Antibody Fv designs against KGY66_03395

An arginine at the end of a helix marks this site on KGY66_03395, a DNA-binding protein from a Thermoplasmatota archaeon; the sequence used may be a single domain of it. Along the same helix, glutamines lie among aliphatic side chains.

Target: MADEDELEELKKKKMQELKEKQGSEEVQEEAKQQMEAQKKAMLRKVMTPDARERLGRVRMARPQLAEQIESQIIALAQRGGTEGKIDDETLKKLLKKLSGQKKEINIKRR

Starting Fv: VH: QVKLVESGGGVVQPGRSLRLSCEASGFTSIGDADHWVRQAPGKGLEWVAVIFNILGQKYYADSVKGRFTISRDNSKNTVFMQMDSLRAEDTAVYYCHRENVYPRYPETYWGQGTLVTVSS VL: DIQMTQSPSTLSASVGDRVTITCRASQSINNYLAWYQQKAGKAPKLLIYKASSLQSGVPSRFSGSGSETDFTLTISSLQPDDVATYYCQQSRTVRLTFGQGTKVEIK

In silico complex, binder last:
Amino acid sequence: MADEDELEELKKKKMQELKEKQGSEEVQEEAKQQMEAQKKAMLRKVMTPDARERLGRVRMARPQLAEQIESQIIALAQRGGTEGKIDDETLKKLLKKLSGQKKEINIKRR
Amino acid sequence: QVKLVESGGGVVQPGRSLRLSCEASGFTSIGDADHWVRQAPGKGLEWVAVIFNILGQKYYADSVKGRFTISRDNSKNTVFMQMDSLRAEDTAVYYCHRENVYPRYPETYWGQGTLVTVSS
Amino acid sequence: DIQMTQSPSTLSASVGDRVTITCRASQSINNYLAWYQQKAGKAPKLLIYKASSLQSGVPSRFSGSGSETDFTLTISSLQPDDVATYYCQQSRTVRLTFGQGTKVEIK
């Protein structure tokens, strides 16, 4: 079918453009959007709605902390380290612990 | 620039305890996870324990569970392993191993190891 | 736990030979496999991550392939500097496991 051939050529051309335009703003933005979508999908699978809402509030105030928490939740979930969903009480306890360790998250530069 | 340095190894009798330390220097973050990996003389690599540095979750190999405790002092960027009820089969070089595998490129770091000898 | 079985245990080859080491996982680990090189008295050094991605600074004669349960490390032309023990390691789970190692020697 001509439509299938045309689609395959467009896919091939698109892949080549992404490969050749290393560091381009379009390629970087497209990759970032895919990564954010995968992150959100994983977080919905392993966090309760209330916990995700709380993490959203953390992101507004302390975006680097939120990214670190999300990164580690995803790492654990991908490796079978979460048995159930992370609920709001668990996230609150984590945030209290990390607030007491604020200095440790901002590791010294030299 | 960045490095992991283990310490606390030595020679001890069976049934005694040791505490290993792994000090991380030159890092701009505390990393995703820190592991202890050991290697008995002439043998292969054996994973021992991990601590996930933000969430604080800990996991152990069955061979050490209940005897070894991994912990972390984030203010010193230092990981510890308390080793109780040591046995001859715990004799090994113990490596500290840090991983940052998310999101894009893995960053893996190894110390040079500290020797623990458990013998009468 | 996921068992990682390496083959062969020892391998002797001439300089310039193509060397192949295999690693089999007892269950699917997707592409969560790393290859390490360890020289005597040294800490392990990462060669390959995600089954086939070459670590920065590693010679291009090293390559990795495979997925799910069967993985291969290839050295396209063995060099004297490649004398070492090689380990595969899975990170599909939080409890890491290593293959038993493959010692590579030059004839």

All structures here are computed, and every statement about binding comes from a prediction of the interface rather than a measurement. Binder residues are marked HC (heavy chain) or LC (light chain) and numbered sequentially along each chain; unmarked residues belong to the target. Each mutant is made from, and compared with, the best design so far, called the parent.

The first mutant is HC Asn53→Tyr + HC Ile54→Tyr + HC Leu55→Tyr. All three old CDR-H2 residues make backbone hydrogen bonds with Gln72, while HC Ile54 also touches Gln68 and Ile69, and HC Leu55 rests against Ile73, Leu76 and Leu94. Predicted binding is greatly reduced, and the model cannot place the antibody reliably. A run of bulky rings may simply not fit against the helix.

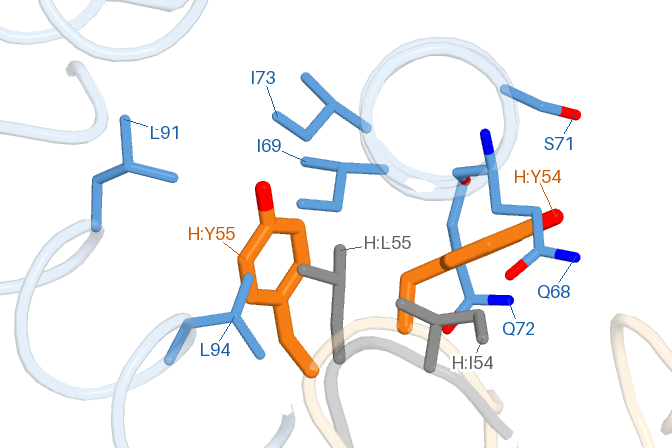
HC Leu55→Tyr and HC Ile54→Tyr overlaid on the parent's pose near Gln68, Gln72 and Ile73, with old side chains gray, new ones orange and target residues blue. Only one of the repeated predictions is pictured each time, with dashes for its possible hydrogen bonds; the discussion ignores those that don't recur across predictions.

In HC Ile30→Arg + LC Tyr32→Leu + LC Thr93→Trp, the old residues respectively contact Ile107, graze Gln78 and form a backbone hydrogen bond with Arg79. Predicted binding is essentially unchanged, so the parent stays. The antibody shifts: LC Trp93 lies on Arg79 and Gly80, HC Arg30 skims Leu98 and Gln101, and LC Leu32 has no lasting contact. Small gains and losses may cancel.

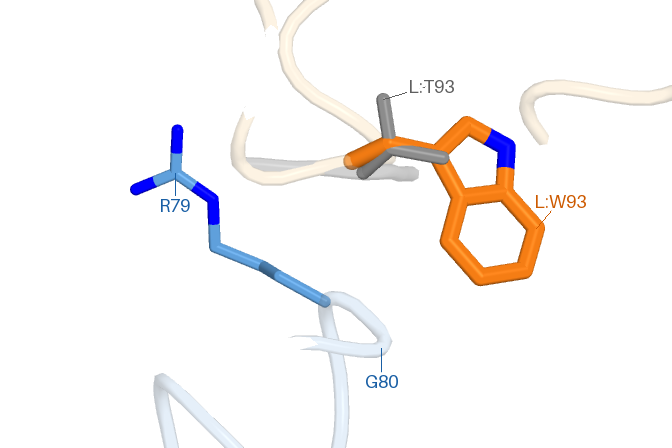
LC Thr93→Trp beside Arg79 and Gly80.

HC Leu55→Arg + LC Val94→Ile + LC Leu96→Tyr changes the leucine facing Ile73, Leu76 and Leu94, a valine bonded backbone to backbone with Arg79, and a leucine that brushes Arg79. The mutant comes out far behind in the prediction, with no dependable binding mode. Burying a charge in a hydrophobic patch is costly, which makes HC Arg55 the natural suspect, though it is not tested alone.

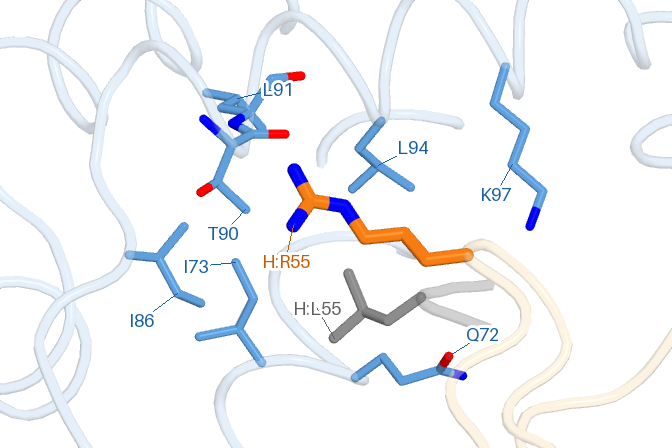
HC Leu55→Arg overlaid on the parent's pose near Ile73, Leu91 and Leu94.

Next is HC Thr28→Ile + HC Asn53→Asp + HC Glu99→Tyr. HC Thr28 grazes Ile107, HC Asn53 has its backbone bond with Gln72, and HC Glu99 forms a salt bridge with Arg79. Predicted affinity falls sharply, and the complex is too uncertain to read. A large ring in place of the glutamate might crowd Arg79, or the new charge might disturb CDR-H2.

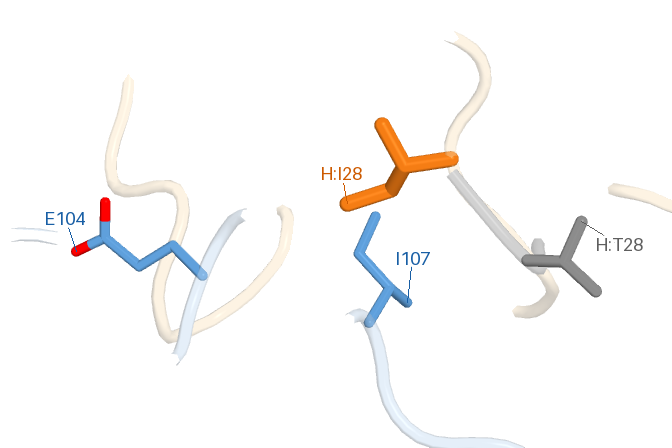
HC Thr28→Ile overlaid on the parent's pose near Glu104 and Ile107.

HC Ile30→Pro + HC Phe52→Ser + LC Val94→Thr replaces side chains that lie against Ile107, against Gln72 and Leu76, and against Arg79, respectively. The predicted effect is strongly negative, and no trustworthy placement emerges. Serine and threonine offer less nonpolar surface, and proline restricts the backbone, so any of the edits could contribute.

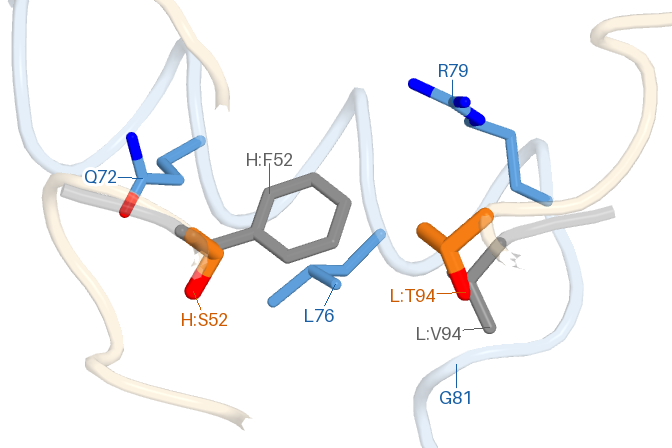
LC Val94→Thr and HC Phe52→Ser overlaid on the parent's pose near Gln72, Leu76 and Arg79.

In HC Ser29→Leu + HC Phe52→Gln + HC Arg104→Tyr, the serine only brushes Ile107, the phenylalanine covers Gln72 and Leu76, and the arginine has no regular partner. This combination is predicted to impair binding severely. The docking is again unresolved. Of the old residues only HC Phe52 makes substantial contact, and glutamine is probably a poor cover for Leu76.

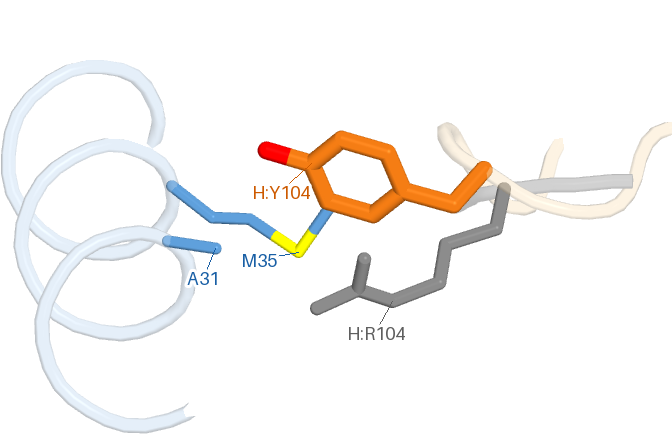
HC Arg104→Tyr overlaid on the parent's pose near the target's Ala31 and Met35.

HC Phe52→Asp + HC Asn53→Gly + HC Gln57→Phe alters the ring over Leu76, the asparagine bonded to Gln72, and a glutamine at the fringe of Leu76 and Gly81. Predicted binding is much reduced, leaving no credible complex. Serine, glutamine and aspartate at HC 52 all accompany large losses, suggesting a need for a hydrophobic side chain, although each comes with other edits.

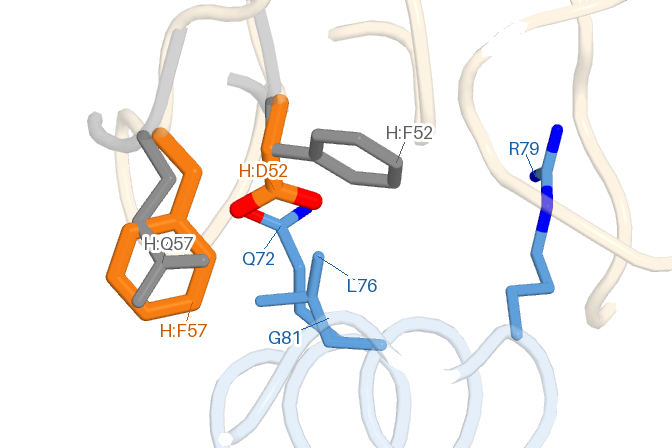
HC Gln57→Phe and HC Phe52→Asp overlaid on the parent's pose near Gln72, Leu76 and Gly81.

With HC Phe27→Ser + HC Leu55→Val + HC Tyr102→Phe, the first position has no stable contact, the second sits in the hydrophobic patch, and the third touches Ser71 and Ile74. Predicted affinity holds about level, and the parent is retained. HC Val55 keeps Gln72 and Leu76 but no longer reaches Ile73 or Leu94, while HC Phe102 meets Ser71, Gln72 and Ala75. As the antibody moves, framework HC Asn74 loses its hydrogen bond to Gln101. A smaller aliphatic residue seems tolerable at HC 55.

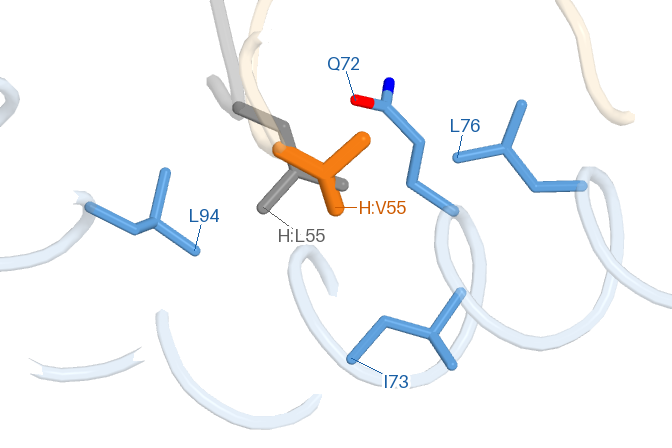
HC Leu55→Val with Gln72, Ile73, Leu76 and Leu94.

HC Tyr59→Asp + HC Val101→Ile + LC Tyr32→His replaces a tyrosine hydrogen-bonded to the Gly81 backbone and residues that skim Arg79 and Gln78, respectively. The mutant comes out ahead in the prediction and becomes the parent. HC Ile101 now rests on Ala75 and Arg79, whereas HC Asp59 and LC His32 make no persistent contact, and the HC Asn74 bond to Gln101 lapses in the adjusted pose. Isoleucine's extra carbon plausibly fills space against the helix, though its share is not isolated.

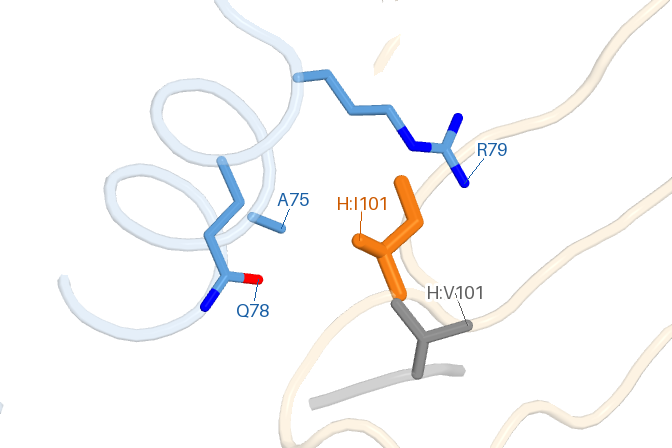
HC Val101→Ile beside Ala75, Gln78 and Arg79.

HC Gly31→Ser + HC Ile54→Leu + HC Gln57→Phe follows. In this parent the glycine grazes Gln72, the isoleucine lies against it with a backbone bond, and the glutamine touches Leu76. Predicted affinity rises, and all three edits are carried forward. HC Leu54 extends to Gln68, Ile69, Leu94 and Leu98, HC Phe57 covers Leu76 and Gly81, and HC Ser31 hydrogen-bonds to the Gln68 backbone. Wider hydrophobic burial probably outweighs the backbone bonds to Gln72 that HC Asp32 and HC Asn53 give up. HC Phe57 also appeared alongside HC Asp52, so that earlier loss likely arose from its companions.

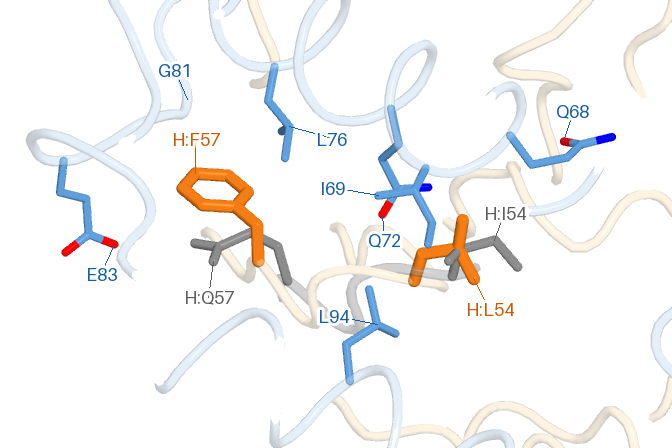
HC Ile54→Leu and HC Gln57→Phe with Ile69, Gln72, Leu76, Gly81 and Leu94.

In HC Ile30→Phe + HC Asn53→Phe + HC Asp59→Tyr, the isoleucine contacts Gln68 and Ile105, the asparagine brushes Gln72, and the aspartate is unengaged. The predicted effect is negative and large. HC Tyr59 regains the Gly81 bond and HC Phe53 stays peripheral, but HC Phe30 keeps only Gln68. HC Ser31 loses its hydrogen bond and HC Phe57 leaves Gly81, perhaps because a new ring displaces the loops.

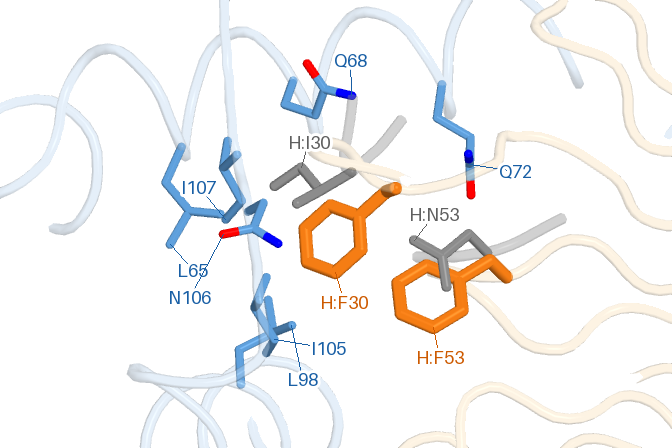
HC Ile30→Phe and HC Asn53→Phe near Gln68, Gln72, Leu98 and Ile105.

HC Thr28→Phe + HC Ile30→Phe + LC His32→Tyr changes a threonine skimming Asn106 and Arg110, the same isoleucine, and a histidine with no partner. Predicted binding drops steeply. New contacts do form: HC Phe28 makes a backbone bond with Gln101, HC Phe30 meets Leu94 and Leu98, and LC Tyr32 bonds to Asp3. However, HC Phe52 leaves Gln72, HC Leu54 loses its bond there, and HC Ser31 loses its bond to Gln68. The rings appear to pull the antibody off the central helix.

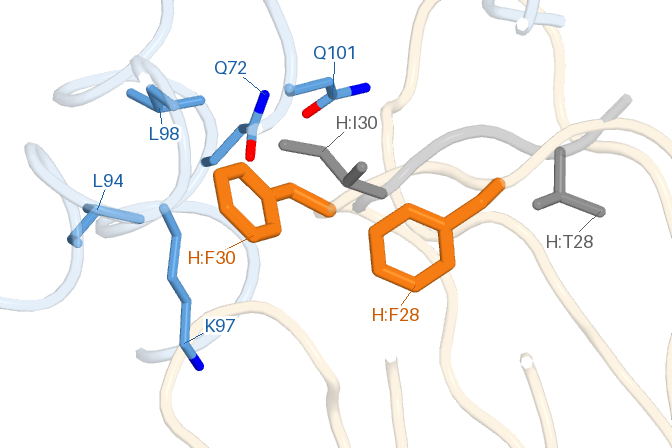
HC Ile30→Phe and HC Thr28→Phe near Leu94, Leu98 and Gln101, with the parent overlaid on the new pose.

HC Thr28→Phe + HC Asp59→Tyr + LC His32→Tyr edits only positions with faint or no contact. It is predicted to impair binding. HC Tyr59 bonds to Gly81, but HC Phe28 merely grazes Gln101 and Glu104, and LC Tyr32 finds no partner. The same Gln68 and Gln72 contacts disappear with HC Ile30 intact, hinting that HC Phe28 or LC Tyr32 also unsettles the pose.

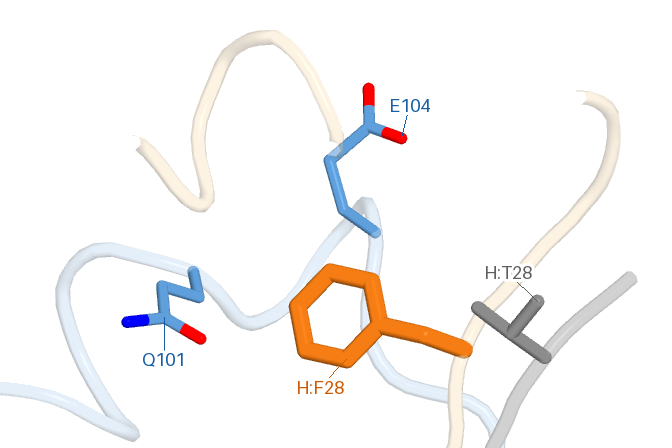
HC Thr28→Phe near Gln101 and Glu104, with the parent overlaid on the new pose.

HC Thr28→Phe + HC Ile30→Phe + HC Asp59→Tyr again replaces the isoleucine on Gln68 and Ile105, the peripheral threonine and the unengaged aspartate. This mutant comes out behind in the prediction. HC Phe30 lies on Leu98 and Ile105, HC Phe28 brushes Asn106, and HC Tyr59 and HC Asn74 bond to Gly81 and Gln101. Yet HC Ser31 loses its Gln68 bond, HC Phe52 leaves Gln72 and HC Phe57 leaves Gly81. Added bulk in CDR-H1 seems to trade central contacts for outlying ones.

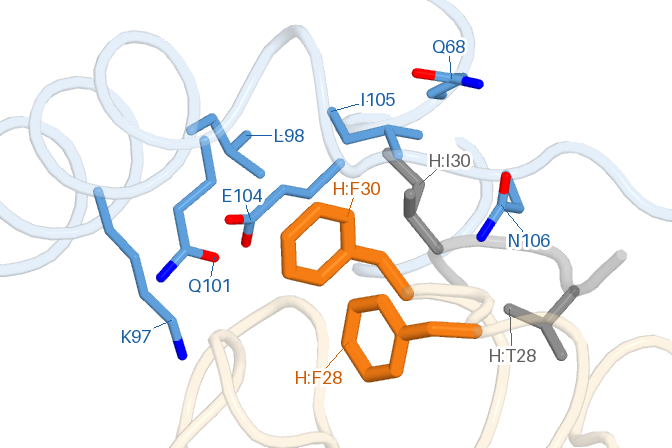
HC Ile30→Phe and HC Thr28→Phe near Leu98, Ile105 and Asn106.

HC Asn53→Phe + HC Asp59→Tyr + HC Glu99→Asp changes the asparagine brushing Gln72, the free aspartate, and the glutamate paired with Arg79. Predicted binding is improved, making this the parent. HC Tyr59 bonds to Gly81, HC Phe57 gains Ile86 and Thr90, HC Ile30 makes a backbone bond with Gln72, and HC Phe53 grazes Gln101. The shorter HC Asp99 loses the salt bridge, which thus appears dispensable, and the HC Ser31 and HC Leu54 hydrogen bonds also go. Better coverage around Gly81 may compensate. The same edits at HC 53 and HC 59 fared badly with HC Phe30, so the difference lies in keeping HC Ile30, shortening HC 99, or both.

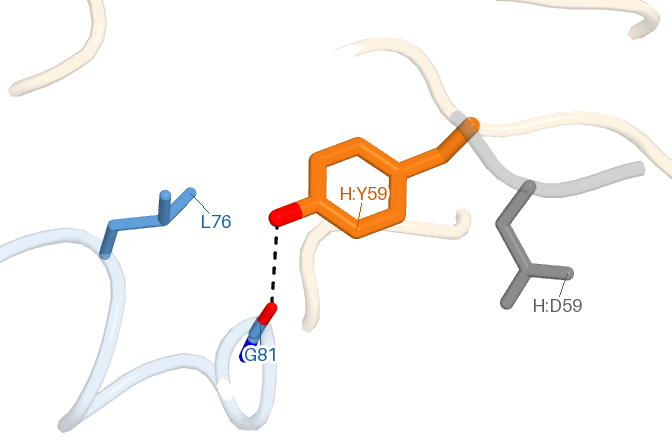
HC Asp59→Tyr beside Leu76 and Gly81.

In HC Leu54→Met + HC Gly56→Asp + LC Thr93→Glu, the leucine contacts Gln68, Ile69, Gln72 and Leu98, the glycine is free, and the threonine has a backbone bond with Arg79. Predicted affinity falls a long way. LC Glu93 keeps that bond, HC Asp56 forms a salt bridge with Lys97, and HC Met54 moves to Gln72, Ile73 and Leu94. HC Leu55 leaves Gln72 and HC Phe57 leaves Thr90, so the new charge pair may draw CDR-H2 out of position.

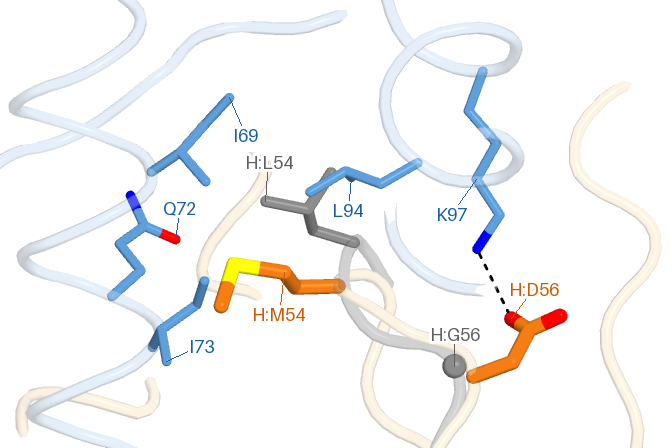
HC Leu54→Met and HC Gly56→Asp near Ile73, Leu94 and Lys97, with the parent overlaid on the new pose.

HC Ile30→Ser + HC Leu55→Phe + LC Arg92→Asn replaces the isoleucine at Gln68 and Gln72, the leucine in the hydrophobic patch, and an arginine bonded to the Gln78 backbone. The mutant trails far behind in the prediction and cannot be positioned with confidence. Like tyrosine and arginine, phenylalanine may be too large for HC 55, though the other edits could also matter.

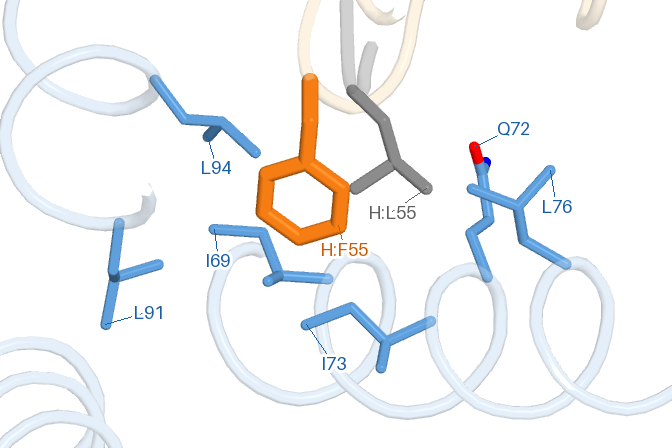
HC Leu55→Phe overlaid on the parent's pose near Ile73, Leu76 and Leu94.

In HC Ser31→Thr + HC Ile101→Thr + LC Arg92→Lys, the serine skims Gln72, the isoleucine covers Gln72, Ala75 and Leu76 with a backbone bond to Arg79, and the arginine bonds to Gln78. The predicted effect is heavily negative. HC Thr31 stays marginal, HC Thr101 only hydrogen-bonds to Gln72, and LC Lys92 loses the Gln78 bond. HC Leu55 also slips off Leu76. One new polar contact probably cannot repay the lost packing and bonds.

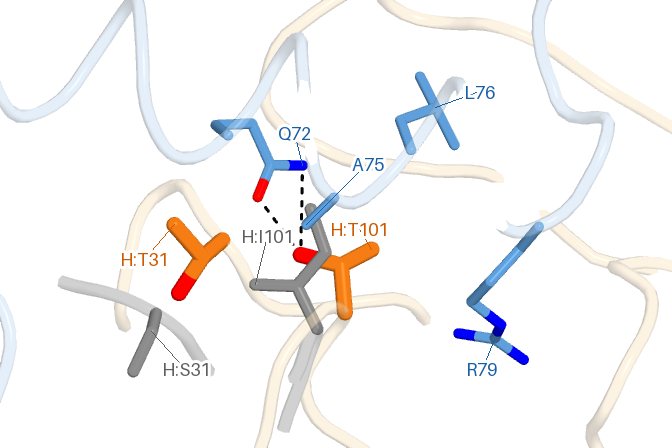
HC Ile101→Thr and HC Ser31→Thr with Gln72, Ala75, Leu76 and Arg79.

The best design overall carries HC Gly31→Ser + HC Asn53→Phe + HC Ile54→Leu + HC Gln57→Phe + HC Glu99→Asp + HC Val101→Ile + LC Tyr32→His, with HC Tyr59 restored. It comes out far ahead of the start in the prediction, and its modelled interface is moderately confident.

Final Fv: VH: QVKLVESGGGVVQPGRSLRLSCEASGFTSISDADHWVRQAPGKGLEWVAVIFFLLGFKYYADSVKGRFTISRDNSKNTVFMQMDSLRAEDTAVYYCHRDNIYPRYPETYWGQGTLVTVSS VL: DIQMTQSPSTLSASVGDRVTITCRASQSINNHLAWYQQKAGKAPKLLIYKASSLQSGVPSRFSGSGSETDFTLTISSLQPDDVATYYCQQSRTVRLTFGQGTKVEIK

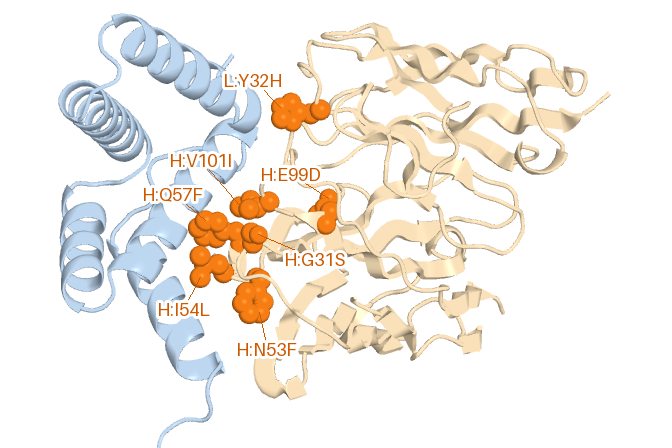
The whole final complex, with the target pale blue, the binder pale orange and side chains that differ from the start as orange spheres.

The predictions favor hydrophobic coverage of the helix around Gln72 and Leu76: leucine at HC 54, a compact aliphatic residue at HC 55, isoleucine at HC 30 and HC 101, and phenylalanine at HC 52 and HC 57. Hydrogen bonds border this core, from HC Tyr59 to Gly81, HC Tyr102 to Ser71, LC Arg92 to Gln78, and the CDR-L3 backbone to Arg79. With the caveat that edits always came in groups, the predictions disfavor polar residues at HC 52 and HC 101, large side chains at HC 55, phenylalanine at HC 28 or HC 30, and outlying contacts gained at the expense of the central helix.